Student: The target is a phage resistance protein from Lacticaseibacillus: MPRKSRKMPYKKIIAIYCEGESEKAYFKMLKRKYHAANVHVHSPKLVITSVGLSGMSLLKKAFQKVQRLKSNEQAEEVYVVFDRDSLGPSEIADCRRFAMQHNMSIISQMSILKSGS

The starting minibinder is: GGEEIAIPMSRRDARMIIFIHIFLDAVQDVDPEAAREVQSAKQRFLRRLESSSPEEAPRLLRELKEEVGRIVARRSEETRRLFRKKERAFSQ

Structure prediction before any mutation:
């Protein structure tokens, strides 16, 4: 199993880049419980980053952040979460193409489910 | 923005969380009523998680996935097929 790896301990993460606030409470509750129960599970770590962008802008920023990961980290899976309501069909197709080209997966949500109302 | 949340959870639990979100996203187009039921199940899960001891979190997550399965089992063949497709993608 030759690996293109660094000499230091290697951290694998599953990365989620999202637009904003609606999922933060959900993930903060998960963090609180999992951290308290299981401090030994460090890799893979589920890492959620709120960026404040959407659509193609979010995808481009997410790719940039993946490229800037620490030398001892690897994002083995990358997910990008944003509101589908703001995109037309050709725009969503462009986003899907960009994500596919850069090995990222899109999770698009309708605003009603994102807000939980 | 820019806030980062890092959760020390197993790959299995992490992928289960992601599967639920992927399925919820996909099912909105096919079966909006099922989407509402899954969202409600997710909200009930959060309330149970808030009131539980930390060691119960993996069990509660498994129960959420099972509840989503029960919701889907009552739906159309199209909805059930979508669930199996997404589940298969995340079982690897």
């Amino acid at each position: 199993m030759p690996r293109k790896s660094r000499k230091m301990p290697y951290k694998k993460i599953i990365a989620i880049y999202c637009e904003g606030e609606s999922e933060k409470a959900y993930f903060k509750m998960l963090k609180r419980k999992y951290h308290a129960a299981n401090v030994h599970v460090h890799s893979p770590k589920l890492v959620i980053t709120s960026v404040g962008l959407s659509g193609m802008s979010l995808l481009k920023k997410a790719f940039q952040k993946v490229q800037r990961l620490k030398s001892n980290e690897q994002a083995e899976e990358v997910y990008v979460v944003f509101d589908r309501d703001s995109l037309g069909p050709s725009e969503i197709a462009d986003c899907r193409r960009f994500a596919m080209q850069h090995n990222m997966s899109i999770i698009s949500q309708m605003s009603i489910l994102k807000s939980g109302s | 923005g820019g806030e980062e949340i890092a959760i020390p959870m197993s790959r299995r639990d992490a992928r289960m969380i992601i599967f639920i979100h992927i399925f919820l996203d996909a099912v909105q187009d096919v079966d909006p009523e099922a989407a509402r039921e899954v969202q409600s199940a997710k909200q009930r899960f959060l309330r149970r998680l808030e009131s539980s001891s930390p060691e119960e979190a993996p069990r509660l997550l498994r129960e959420l996935k099972e509840e989503v399965g029960r919701i889907v089992a009552r739906r159309s063949e199209e909805t059930r097929r979508l669930f199996r497709k997404k589940e298969r993608a995340f079982s690897q």

Tutor: Every structure and binding effect discussed here is inferred by computation, not measured.

Student: What does A6R do in the binder's strand?

Tutor: Predicted affinity rises. Ala6 touches the target's Lys45, whereas arginine lies against its Pro44 and Val47 and forms a salt bridge with Glu73. That reach probably explains the gain, although the binder's Asp25 loses a hydrogen bond to target Ser108. This mutant becomes the current lead.

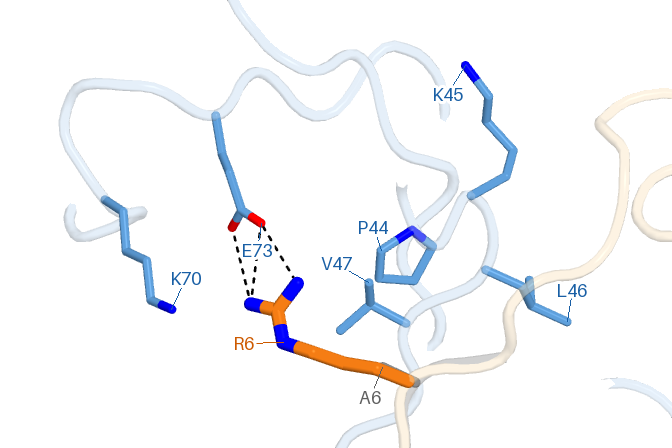
A6R near target Pro44, Val47 and Glu73, with the old side chain gray, the new one orange and target residues blue. Each close-up shows one of several predicted models, with close polar atoms joined by dashes; the description keeps to bonds found in a majority of the models.

Student: What about adding G2E+L46M?

Tutor: The pair is expected to enhance affinity, and both are kept. In the opening loop, Gly2 only grazes the target, while glutamate pairs with target Lys65. In helix 2, methionine meets target Tyr26 and Met29, as leucine does. The binder's Asp25 also regains its hydrogen bond. The salt bridge is a plausible cause, but neither mutation is tested alone.

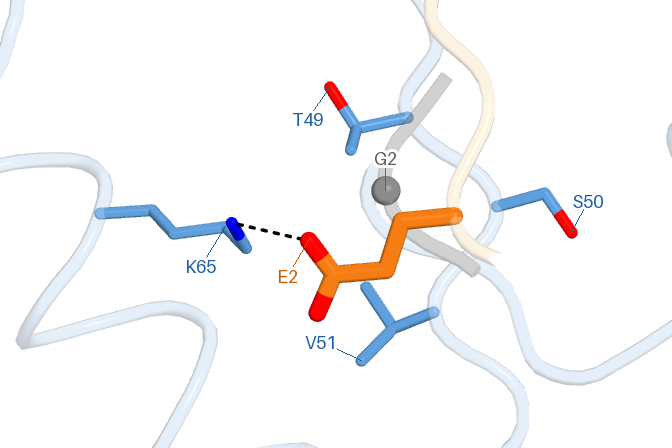
G2E beside target Ser50 and Lys65.

Student: And D25E+L61Y, in helices 1 and 3?

Tutor: Predicted affinity falls sharply. Glu25 gains salt bridges with target Arg84 and Arg96 but loses aspartate's hydrogen bond to the Ser108 backbone. Tyr61 reaches target Tyr26 and Leu30, where leucine only brushes Tyr34. Meanwhile, the binder's Pro8 and Asp13 lose contacts with that Tyr34. Either larger side chain could be disturbing the fit.

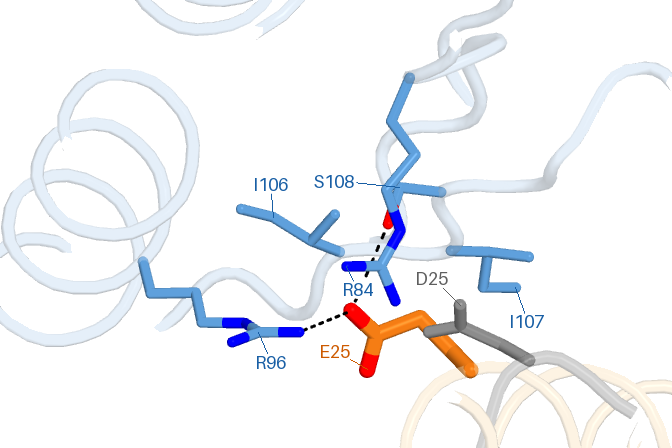
D25E with target Arg84, Arg96 and Ser108.

Student: What if the strand gets I7V?

Tutor: Predicted affinity holds steady, so the current lead stays. Ile7 sits among the target's Phe27, Leu30, Lys31, Tyr34, Leu46 and Ile48. Valine loses Phe27, Ile48 and a backbone hydrogen bond to Lys45, but apparently keeps enough hydrophobic contact.

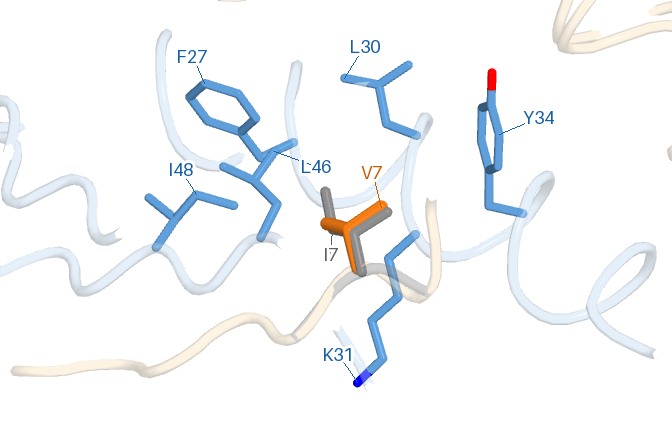
I7V among target Phe27, Leu30, Tyr34 and Ile48.

Student: How does E2D fare?

Tutor: It is expected to bind about as well, and is not adopted. Aspartate keeps the salt bridge to target Lys65 and also touches Val51, so either acid seems to serve.

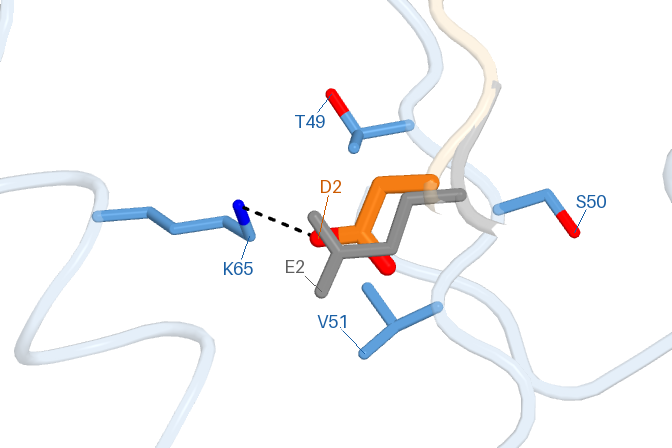
E2D near target Val51 and Lys65.

Student: What happens with R6V+V72A?

Tutor: This mutant is expected to be a weaker binder. Val6 rests on target Lys45 and Val47, giving up arginine's contacts with Pro44 and Glu73. Position 72, in helix 3, has no lasting target contact either way. The lost salt bridge fits the earlier A6R result, though V72A could affect the binder's own fold.

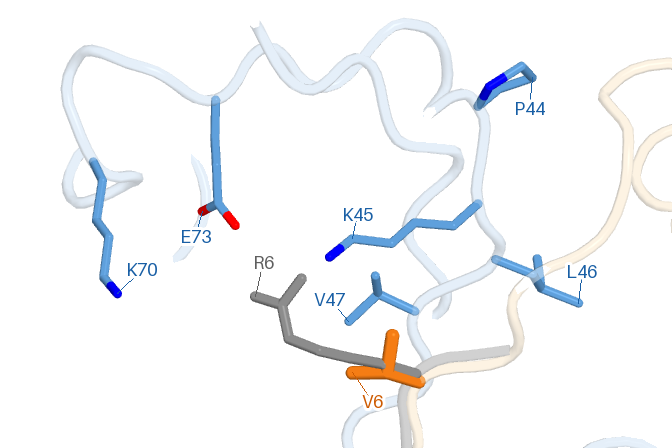
R6V near target Lys45, Val47 and Glu73.

Student: And R36I, in helix 2?

Tutor: Predicted affinity hardly moves, and arginine stays. It has no persistent target contact here, and isoleucine merely skims target Leu113, probably too lightly to matter.

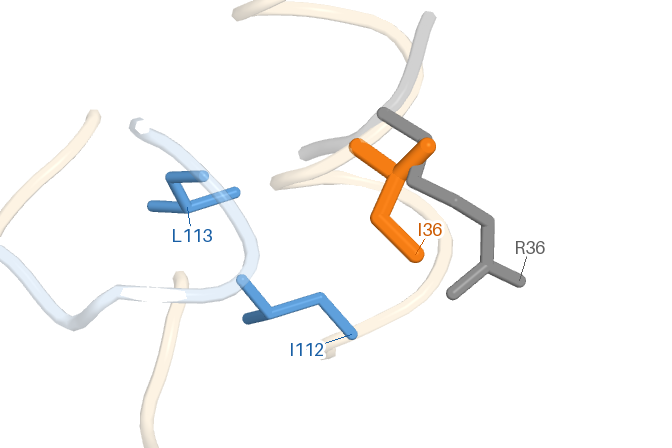
R36I beside target Ile112 and Leu113.

Student: What does P58A do in helix 3?

Tutor: It is expected to leave affinity much the same. Proline rests against target Tyr34 and alanine almost loses touch, suggesting that this contact contributes little. The current lead keeps proline.

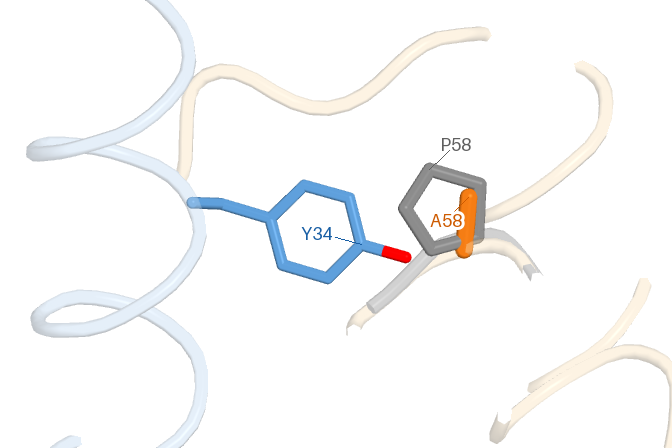
P58A beside target Tyr34.

Student: What about R15P, in helix 1?

Tutor: It is expected to reduce affinity greatly. Arg15 forms a salt bridge with target Glu77, and the mutant has no reliably predicted placement. Proline removes the charge and cannot donate a backbone hydrogen bond, so it may also distort the helix.

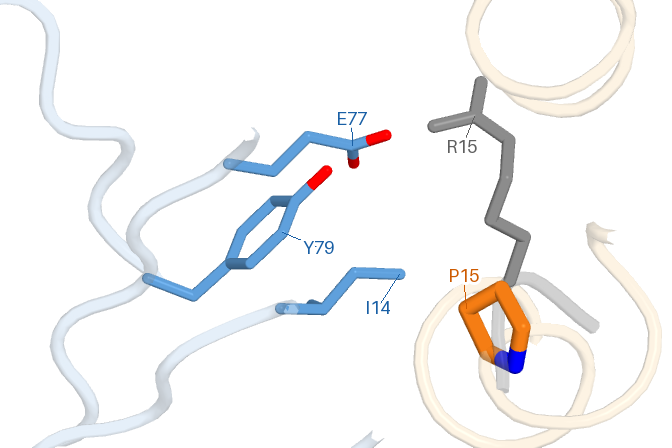
R15P overlaid on the earlier design's pose, near target Glu77 and Tyr79.

Student: And D25I?

Tutor: Predicted affinity falls steeply, and the complex can no longer be modelled with confidence. Asp25 lies against target Ile107 and hydrogen-bonds to both the side chain and backbone of Ser108. An isoleucine side chain can make neither bond, which likely explains the loss.

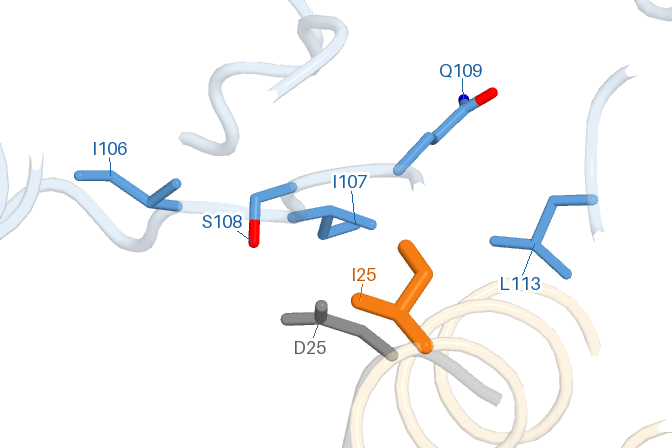
D25I overlaid on the earlier design's pose, near target Ile107 and Ser108.

Student: How about I5T+A57L?

Tutor: This is expected to be a far weaker binder, with no dependable bound arrangement. In the strand, Ile5 nestles among target Lys24, Phe27, Lys28, Lys31 and Ile48. In helix 3, Ala57 touches target Tyr34. Threonine may be too polar for the first site or leucine too bulky for the second; the pair cannot tell us which.

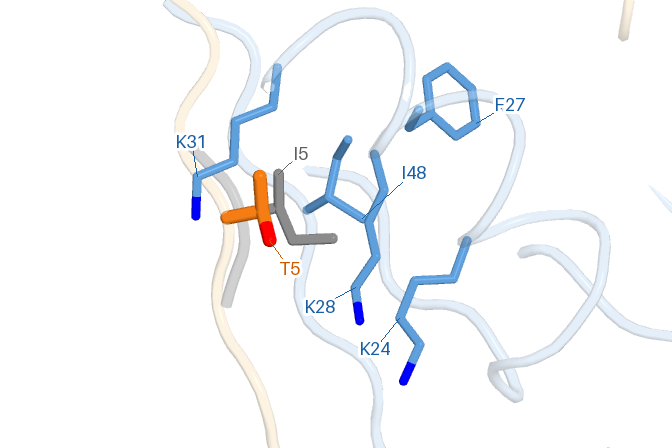
I5T among target Phe27, Lys28, Lys31 and Ile48.

Student: What does I7E do?

Tutor: Predicted affinity falls a long way. Glutamate keeps none of isoleucine's steady contacts, the binder shifts, and its Glu2 and Glu3 lose salt bridges to target Lys65 and Lys24. Since valine is tolerated, the likely problem is placing a charge in a hydrophobic site.

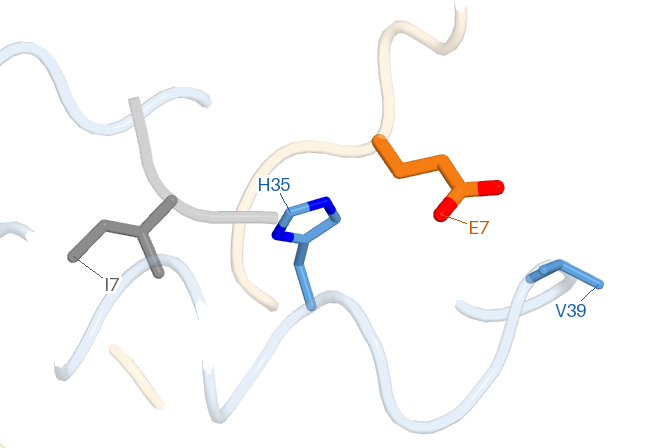
I7E near target His35 and Val39, with the old binder overlaid on the new pose.

Student: And I22K, in helix 1?

Tutor: It is expected to be a stronger binder, and becomes the current lead. Lysine preserves isoleucine's contacts with target Tyr79 and Ile107 and adds hydrogen bonds to Ser105 and the Ile106 backbone. Its carbon chain apparently supplies the packing while its tip finds polar partners. The gain comes despite the binder's Arg11 losing a salt bridge to target Glu77 and nearing the like-charged Lys45.

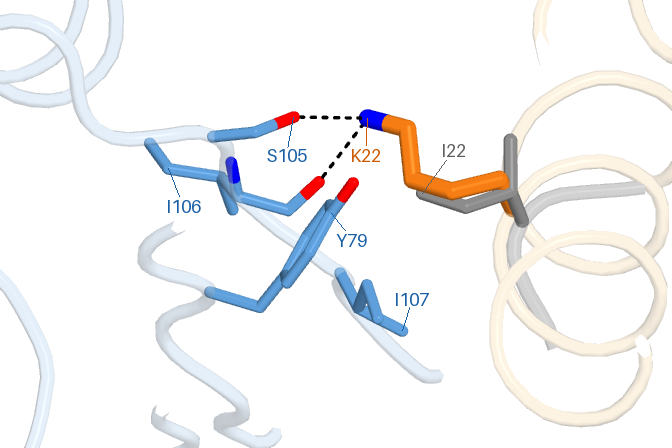
I22K with target Tyr79, Ser105, Ile106 and Ile107.

Student: What about D13E, in the same helix?

Tutor: That is expected to reduce affinity, so aspartate stays. Both acids touch target Tyr34, but only aspartate hydrogen-bonds to it. The extra carbon probably misplaces the carboxylate.

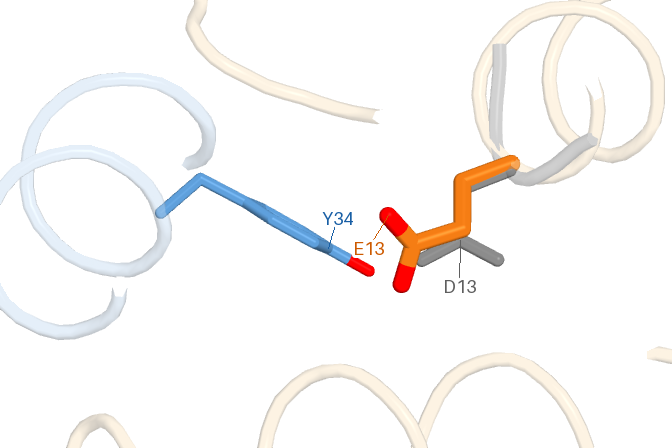
D13E beside target Tyr34.

Student: How does I5R fare?

Tutor: Predicted affinity falls heavily, and the binder's placement becomes uncertain. Arginine would trade isoleucine's compact packing on target Phe27 and Ile48 for a positive charge near three target lysines. Poor fit and repulsion are both plausible.

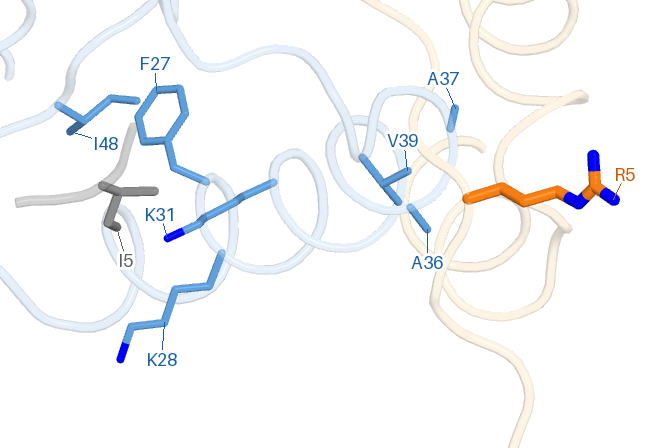
I5R overlaid on the earlier design's pose, near target Phe27, Lys28, Lys31 and Ile48.

Student: And E2A+L49Q?

Tutor: Together they are expected to reduce affinity drastically, leaving no trustworthy model of the complex. Alanine cannot keep Glu2's salt bridge to target Lys65, and glutamine puts a polar group where helix 2's Leu49 meets target Leu30 and Lys33. The starting design manages without that bridge, which points toward L49Q without isolating it.

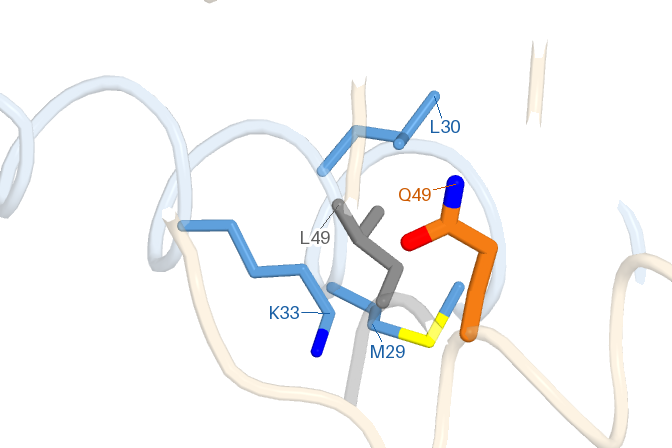
L49Q near target Met29, Leu30 and Lys33.

Student: Which design comes out best overall?

Tutor: The one carrying G2E+A6R+I22K+L46M. It has a confidently modelled interface and is expected to be a much stronger binder than the start: GEEEIRIPMSRRDARMIIFIHKFLDAVQDVDPEAAREVQSAKQRFMRRLESSSPEEAPRLLRELKEEVGRIVARRSEETRRLFRKKERAFSQ

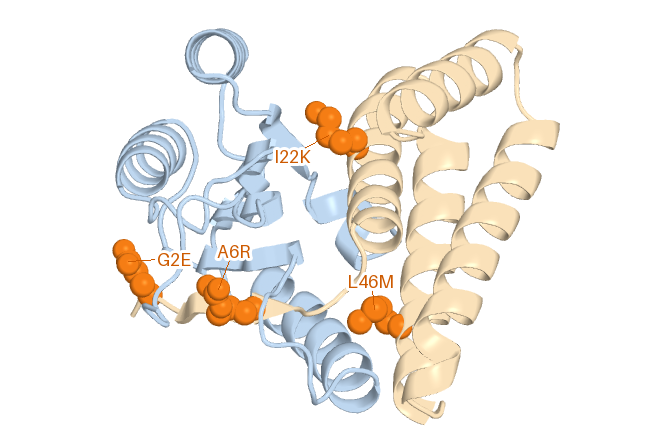
The final complex, with the target pale blue, the binder pale orange and side chains that differ from the start as orange spheres.

Student: So what does this target want from a binder?

Tutor: The predictions favor a strand paired with the target's backbone at Leu46, Ile48 and Ser50, with isoleucine at binder position 5 and isoleucine or valine at 7. Around it, they favor an acid at 2 for target Lys65 and arginine at 6 for target Glu73.

In helix 1, they favor aspartates at 13 and 25 for target Tyr34 and Ser108, arginine at 15 for target Glu77, and lysine at 22 to combine packing with hydrogen bonds. Keeping the binder's Leu49 and a small residue at 57 looks prudent, though that evidence comes from paired mutations. Binder positions 36 and 58 seem more forgiving.

The predictions argue against arginine at 5, glutamate at 7 or 13, proline at 15, and a hydrophobic replacement for the binder's Asp25.